# Antibody substitutions against a Bacillota toxin-antitoxin system protein

Our target is a toxin-antitoxin system protein from Bacillota: MKIHFAYYNQYKNGIDIAFSDNTLLFLSCAEAEKNLHTTPNSQRLIDNLAIDNPLMYAALALDCELQAWADAMDEDWSS

Our starting antibody Fv, with VH and VL each numbered sequentially: VH: EVQLVESGGGLVKPGGSLKLSCAASGFDVSTSRMSWVRQSPEKRLEWVATIYEYFDITYYPDSVKGRFTISRDNAKNTLYLQMSSLRSDDTAIYYCTRKTSLESAFDYWGQGTILTVSS VL: DIVVTQSPKFMSTSAGDRVSITCKARQDLLTRMNWYQQKPGQSPKLLIYRASTRHTGVPDRFTGSGSGTDFTLTISSVQSEDVADYFCQQSRQSPRTFGAGTKLELK

Predicted complex (target, then binder):
């Protein structure tokens, strides 16, 4: 089972996901981000990722990689 | 068929540098999350680098940050690990790995390449 | 970093026996635990992901169980080809960390 489509839902602030087996999932950005430790810079980049590349946002979130991705973006920027 | 073949290992003195390669086939490295995982002589497994799909965003543990650089060449479908300031505790088998976005695991491993750091 | 404590370190058993390997953490991992098999001279292979889901081609005698802080890999009837090192790995947060491994041998 893999992600076929992912779209940012501005009304719910989350990602509407369709899987290859026709399963549907809604991924709340608030829920995905509630335990993250972000800076203003990394939070802006996460917010932009959800809007601009919802498929990658969903893949990172479902794989518990959003924190690592945010840290990597901050390391690139601050260094 | 997915294949990962590492190369470039060898004997290096402390403080030296070495670049590992991982030739991939059966998929595109540019659209896959790729990692390096090493295994010490004591058989301990340690993740050491990740490069994220679509973007050249990289992530490292503190043990190698600043010394190791993961990169890829999409035209050659090849992953690299550039290592510098090598120490004896970097001695290990280095595996190239891939994971899919839904499995949360390292689902494909190469055969490994051996790095020995010794005086 | 999440420390994962794996036990036992070494296990000697007879063919057909049921064996269990455990991994424990000090914090809630939900179901984010994976298991790998490494046969002599080979690279690791994925056995179980998300605590209990068998990877493609893994025999039914391999069962993963547990959630939260305690996880178990069980081999219901050990075969000669199961002689290997077994590792757990948490995927709850980065860095991904591994248990120290369990060496399974037959008597």
């Amino acid at each position: 089972m893999k992600i076929h489509f992912a779209y940012y839902n501005q009304y719910k602030n989350g990602i509407d996901i369709a899987f290859s087996d026709n399963t549907l999932l809604f991924l709340s950005c608030a829920e995905a981000e509630k335990n993250l430790h972000t800076t203003p810079n990394s939070q802006r980049l996460i917010d932009n990722l959800a809007i601009d590349n919802p498929l990658m946002y969903a893949a990172l979130a479902l794989d518990c990689e959003l924190q690592a991705w945010a840290d990597a973006m901050d390391e690139d920027w601050s260094s | 068929e997915v294949q990962l073949v590492e190369s470039g290992g060898g004997l290096v003195k402390p403080g030296g540098s070495l670049k590992l390669s991982c030739a991939a086939s059966g998929f595109d490295v540019s659209t896959s999350r790729m990692s390096w995982v090493r295994q010490s002589p004591e058989k301990r497994l340690e993740w050491v680098a990740t490069i994220y799909e679509y973007f050249d965003i990289t992530y490292y543990p503190d043990s190698v940050k600043g010394r190791f650089t993961i990169s890829r060449d999409n035209a050659k479908n090849t992953l690299y690990l550039q290592m510098s300031s090598l120490r004896s505790d970097d001695t290990a088998i280095y595996y190239c790995t891939r994971k899919t976005s839904l499995e949360s695991a390292f689902d494909y491993w190469g055969q490994g390449t051996i790095l020995t750091v010794s005086s | 970093d999440i420390v994962v404590t794996q036990s036992p370190k070494f296990m000697s058993t007879s063919a057909g026996d049921r064996v269990s390997i455990t991994c424990k953490a000090r914090q809630d991992l939900l179901t984010r635990m994976n298991w790998y098999q490494q046969k002599p001279g080979q690279s690791p292979k994925l056995l179980i992901y998300r605590a209990s889901t068998r990877h493609t081609g893994v025999p039914d005698r391999f069962t993963g169980s547990g959630s939260g802080t305690d996880f178990t890999l069980t081999i219901s009837s050990v075969q000669s080809e199961d002689v290997a090192d077994y590792f757990c790995q948490q995927s709850r947060q980065s860095p991904r960390t591994f248990g120290a491994g369990t060496k399974l041998e037959l008597k």

Every structure and binding change you will meet is computed, not measured.

## 1. VH p.Ser104Ile/VL p.Arg96Gln

VH Ser104, in CDR-H3, hydrogen-bonds to target Asp63. VL Arg96, in CDR-L3, bonds to that residue's backbone and salt-bridges target Glu65. The prediction for this pair against the target: strongly unfavorable. No reliable pose emerges, perhaps because we remove both a hydroxyl and a positive charge beside acidic residues.

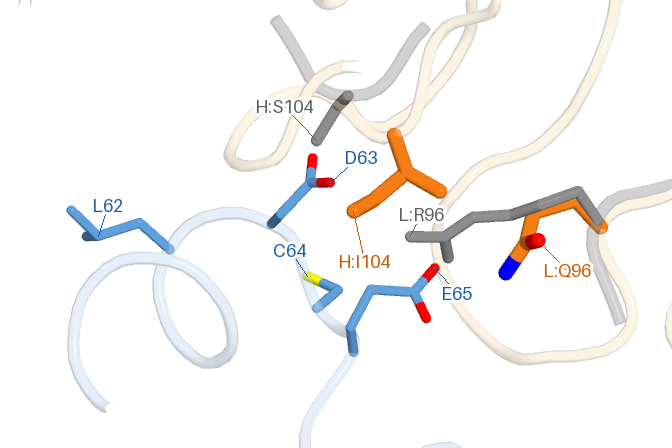
VH p.Ser104Ile/VL p.Arg96Gln laid onto the earlier pose near target Asp63 and Glu65, with old side chains gray, new orange and target residues blue. Here and below, any dashes link polar atoms that lie close in one sampled model; only those that persist from model to model count as bonds in the text.

## 2. VH p.Tyr59Arg/VL p.Arg96Phe

VH Tyr59, in CDR-H2, rests on target Ala68 and Ala72, while VL Arg96 holds target Glu65. With these substitutions, the binder is expected to bind much less avidly. Its placement is uncertain. Phenylalanine cannot form the salt bridge, and arginine may suit the alanine surface poorly.

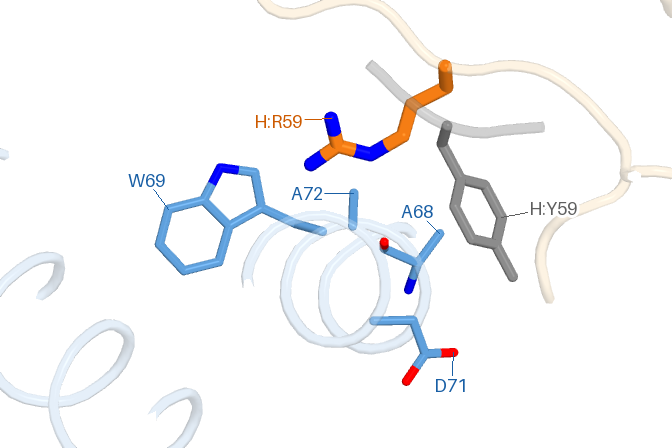
VH p.Tyr59Arg near target Ala68 and Ala72.

## 3. VH p.Ser101Glu/p.Leu102Val

In CDR-H3, Ser101 grazes target Ala59 and Asp63, and Leu102 lies against target Met1, Lys2 and Phe19. Versus the running best, this mutant is predicted to be the stronger binder, so we keep both substitutions. VH Glu101 and the backbone of Val102 now hydrogen-bond to the target's Met1 backbone, and Val102 contacts target Ile3 and Leu62. Securing the target's N-terminus may explain the gain.

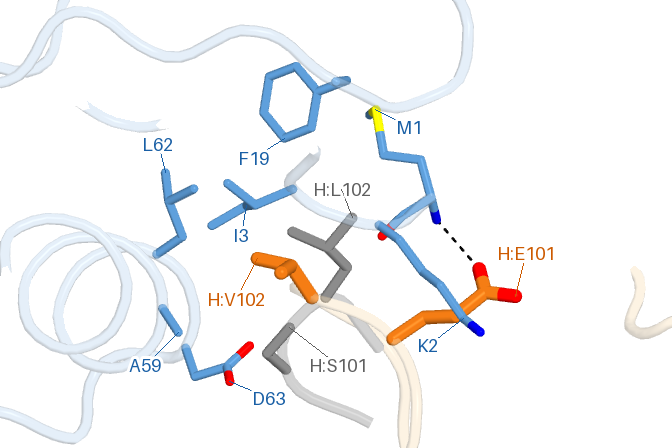
VH p.Ser101Glu/p.Leu102Val near target Met1, Lys2, Ile3, Phe19 and Leu62.

## 4. VH p.Arg33Thr/VL p.Arg92Lys

VH Arg33, in CDR-H1, salt-bridges target Asp63 and Glu65, whereas VL Arg92 only brushes target Cys64. The predicted outcome is a large loss of affinity. We get no dependable structure, but I suspect the short, neutral threonine, since lysine preserves the VL charge.

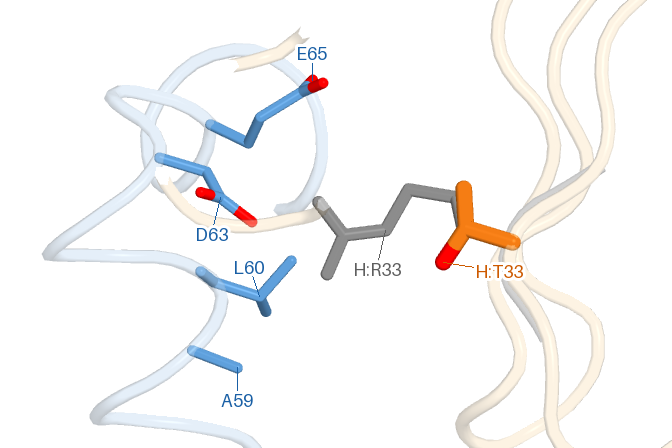
VH p.Arg33Thr laid onto the earlier pose near target Asp63 and Glu65.

## 5. VH p.Arg33Lys/p.Thr58Asp

We again replace VH Arg33, partner of both target acids, along with VH Thr58, which skims target Ala72. Against this target, the computed verdict is highly unfavorable. The pose is unresolved. Lysine keeps the charge but may lack arginine's reach and forked geometry; alternatively, aspartate may be unwelcome near an acidic helix.

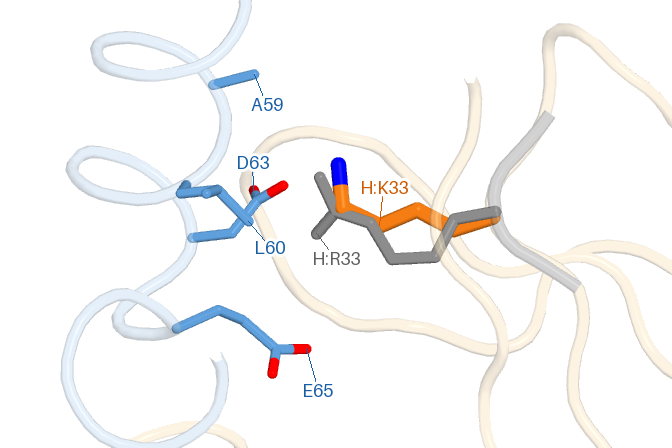
VH p.Arg33Lys laid onto the earlier pose near target Asp63 and Glu65.

## 6. VH p.Glu53Val/VL p.Arg32Leu

VH Glu53 leans on target Met56, and VL Arg32, in CDR-L1, hydrogen-bonds to the backbone of target Leu62. With this pair, we expect much less avid binding. No trustworthy complex appears. Leucine's side chain cannot make that bond, though valine's shorter reach could also matter.

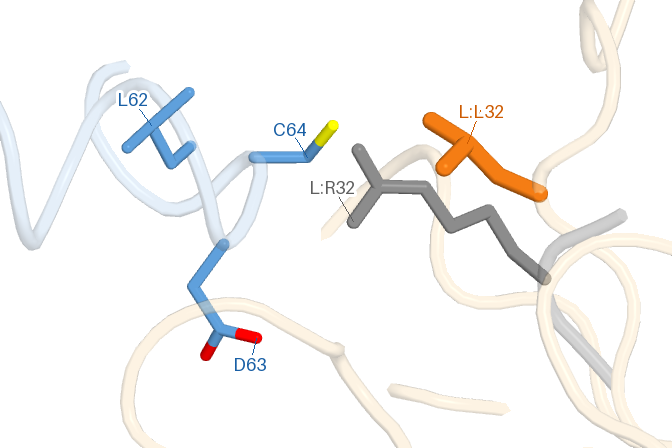
VL p.Arg32Leu near target Leu62, Asp63 and Cys64.

## 7. VH p.Glu53Trp/p.Ser104Tyr

VH Glu53 contacts target Met56, and VH Ser104 now just grazes target Asp63. Versus the running best, this mutant is modelled as far weaker. It has no credible pose to inspect. Two large rings may crowd the interface, and both isoleucine and tyrosine could be too bulky at VH 104.

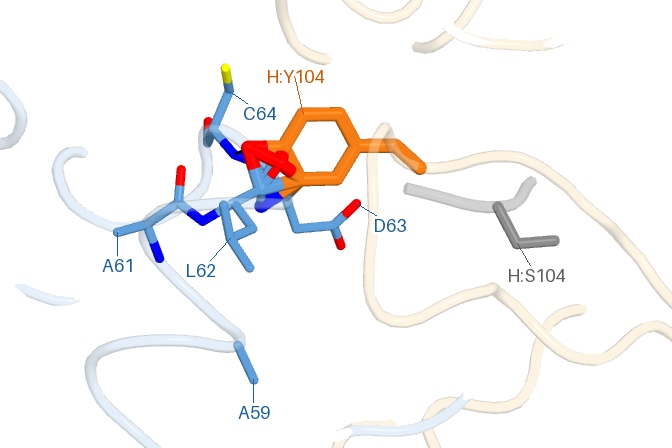
VH p.Ser104Tyr near target Leu62, Asp63 and Cys64.

## 8. VH p.Tyr54Met/VL p.Arg96Leu

VH Tyr54 scarcely reaches target Met56, while VL Arg96 grips target Asp63 and Glu65. The predicted result is a steep loss of affinity, with no settled pose. Glutamine, phenylalanine and leucine at VL 96 all accompany large losses, suggesting that its charge matters, although none is tested alone.

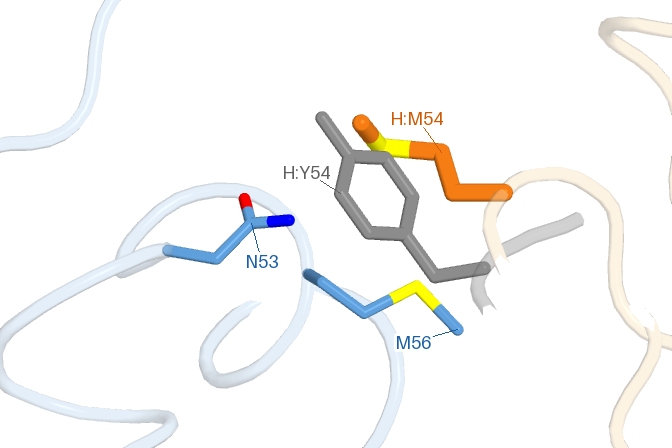
VH p.Tyr54Met laid onto the earlier pose near target Asn53 and Met56.

## 9. VH p.Phe55Val/p.Thr100Glu

Neither Phe55, in CDR-H2, nor Thr100, in CDR-H3, steadily touches the target in the running best. The prediction for this pair: favorable, and we carry both forward. VH Glu100 salt-bridges target Lys2, while VH Val55 brushes target Met56 and Trp69. VL Tyr49 also gains a hydrogen bond to the target's Met1 backbone. The new charge pair is a plausible cause, but we cannot separate the substitutions.

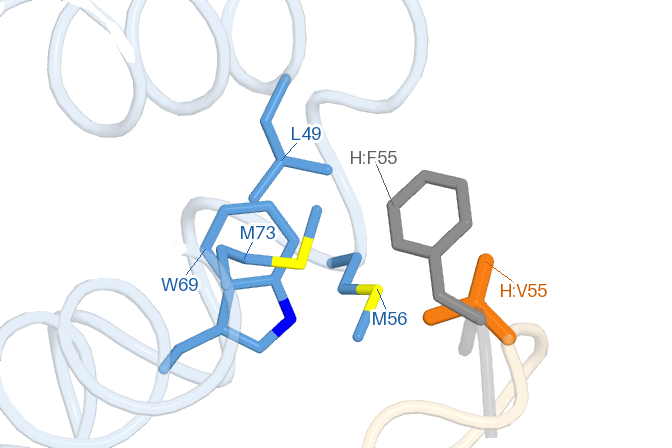
VH p.Phe55Val near target Met56 and Trp69.

## 10. VH p.Thr58Ser/p.Glu103Gly

VH Thr58 skims target Ala72, and VH Glu103 hydrogen-bonds through its backbone to target Asp63. With these substitutions, the binder is predicted to bind more avidly, and both stay. Serine and glycine preserve those contacts. VH Ile57 adds target Asp76, and VL Arg96 adds a bond to the target's Cys64 backbone. Removing a negative charge beside target Asp63 may relieve repulsion.

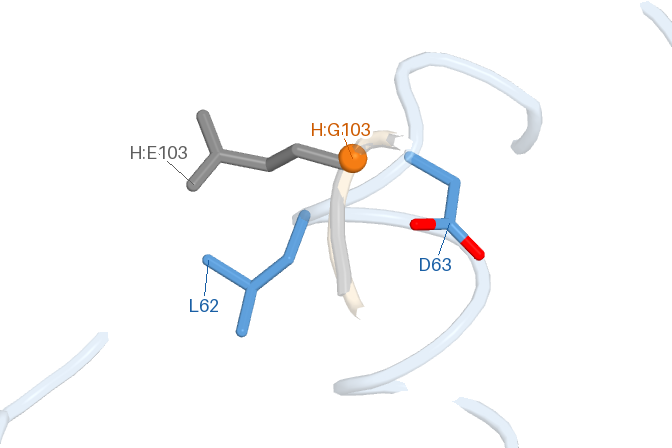
VH p.Glu103Gly near target Leu62 and Asp63.

## 11. VH p.Ile57Met/VL p.Gln93Val

VH Ile57 sits against target Ala72, Met73 and Asp76, and VL Gln93 lightly touches target Cys64. Versus the running best, this mutant is expected to be much weaker. VH Met57 retains only target Met73, VL Val93 has no lasting contact, and VH Tyr59 loses target Asp71 and Ala72. Despite some contacts gained elsewhere, flexible methionine seems to fit this helix less well than branched isoleucine.

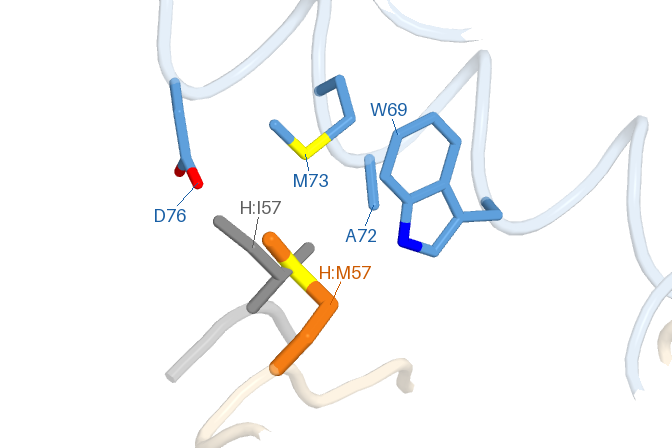
VH p.Ile57Met near target Ala72, Met73 and Asp76.

## 12. VH p.Glu101Pro/VL p.Arg50Ser

VH Glu101 hydrogen-bonds to the backbone of target Met1, a residue that VL Arg50, in CDR-L2, only grazes. We predict a large loss of affinity. Proline merely brushes target Met1 and Leu62, serine loses contact, and the pose shifts. New bonds form elsewhere, but VH Tyr52 loses its bond to target Glu65. Proline may both remove an anchor and distort CDR-H3.

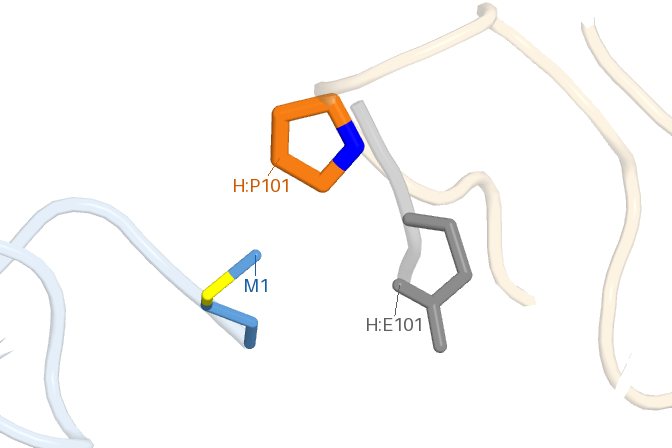
VH p.Glu101Pro near target Met1, with the old binder laid onto the new pose.

## 13. VH p.Arg33His/VL p.Arg50Phe

VH Arg33 currently salt-bridges target Asp63, and VL Arg50 skims target Met1. The computed verdict against the target: very unfavorable. Histidine hardly reaches Asp63, phenylalanine makes no stable contact, and packing on target Lys2, Met56 and Asp71 is lost elsewhere. Taking threonine, lysine and histidine together, I infer that VH 33 needs arginine's length and shape as well as its charge.

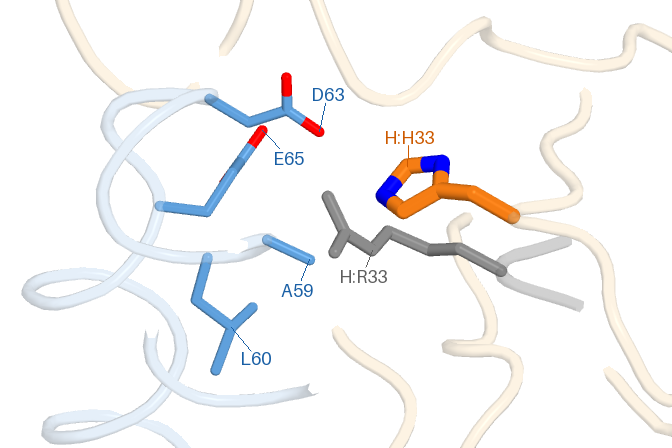
VH p.Arg33His near target Asp63 and Glu65.

## 14. VL p.Arg92Tyr/p.Ser94Arg

In CDR-L3, Arg92 grazes target Cys64, and Ser94 grazes target Glu65 and Ala68. With this pair, the binder is predicted to bind far less avidly. No convincing pose emerges, and such light contacts do not explain why. Arginine might simply be too large at VL 94, even near an acid.

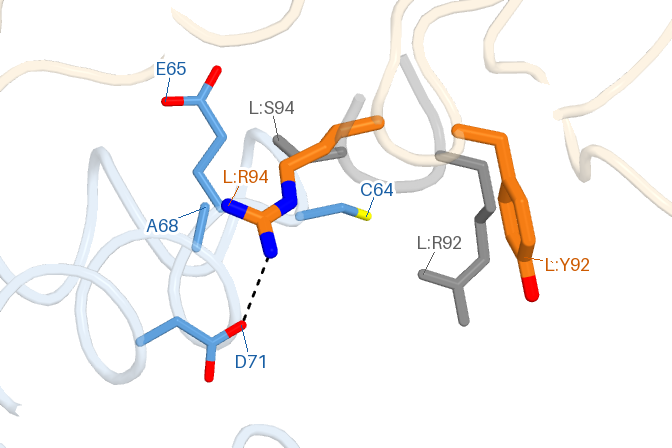
VL p.Arg92Tyr/p.Ser94Arg near target Cys64, Glu65 and Ala68.

## 15. VH p.Tyr52Phe/p.Tyr54Gly

In CDR-H2, Tyr52 contacts target Leu60, Glu65 and Trp69 and hydrogen-bonds to Glu65. VH Tyr54 brushes target Asn53, Leu55 and Met56. Versus the running best, this mutant is modelled as the stronger binder, and we adopt both substitutions.

VH Phe52 adds target Met56 and Ala68, while Gly54 makes no steady contact. Target Glu65 gains a salt bridge from VH Arg33 and a hydrogen bond from VH Tyr59, which releases target Asp71 and Ala72. Perhaps the ring settles into the hydrophobic patch while its neighbors replace the lost hydroxyl's bond.

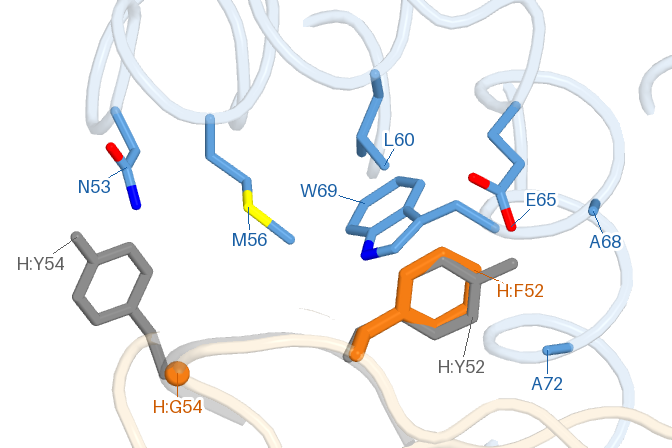
VH p.Tyr52Phe/p.Tyr54Gly near target Met56, Leu60, Glu65, Ala68 and Trp69.

## What the predictions favor

Mutant 15 is our best design overall, predicted to bind far better than the start, with a confidently modelled interface. It carries VH p.Tyr52Phe/p.Tyr54Gly/p.Phe55Val/p.Thr58Ser/p.Thr100Glu/p.Ser101Glu/p.Leu102Val/p.Glu103Gly, and VL is unchanged.

Here is its sequence: VH: EVQLVESGGGLVKPGGSLKLSCAASGFDVSTSRMSWVRQSPEKRLEWVATIFEGVDISYYPDSVKGRFTISRDNAKNTLYLQMSSLRSDDTAIYYCTRKEEVGSAFDYWGQGTILTVSS VL: DIVVTQSPKFMSTSAGDRVSITCKARQDLLTRMNWYQQKPGQSPKLLIYRASTRHTGVPDRFTGSGSGTDFTLTISSVQSEDVADYFCQQSRQSPRTFGAGTKLELK

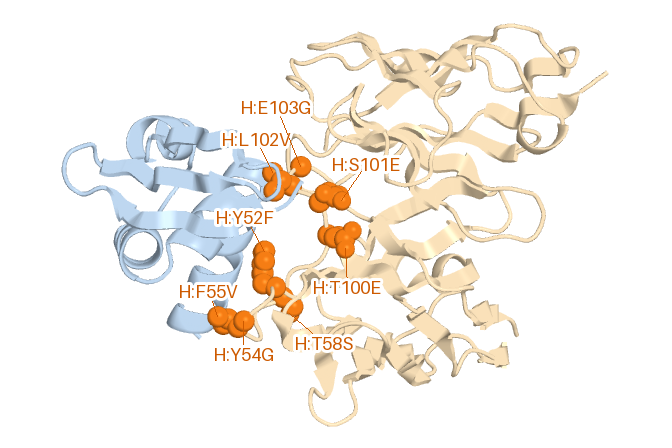
The final complex, with the target pale blue, the binder pale orange and side chains that differ from the start as orange spheres.

So what does this target want? Our substitutions come in pairs, so each preference is an inference. Around target Asp63 and Glu65, the predictions favor positive charge from VH Arg33, VH Lys99 and VL Arg96, with VL Arg32 bonding to the neighboring backbone. At the target's N-terminus, they favor glutamates at VH 100 and 101 and a compact valine at 102. Along the helical surface from target Met56 to Met73, they favor phenylalanine at VH 52, branched isoleucine at 57 and tyrosine at 59.

They disfavor replacing those three arginines, even with lysine at VH 33, and they disfavor proline at VH 101 and bulk at VH 104 or VL 94. Near target Asp63, they favor keeping VH 103 small and uncharged.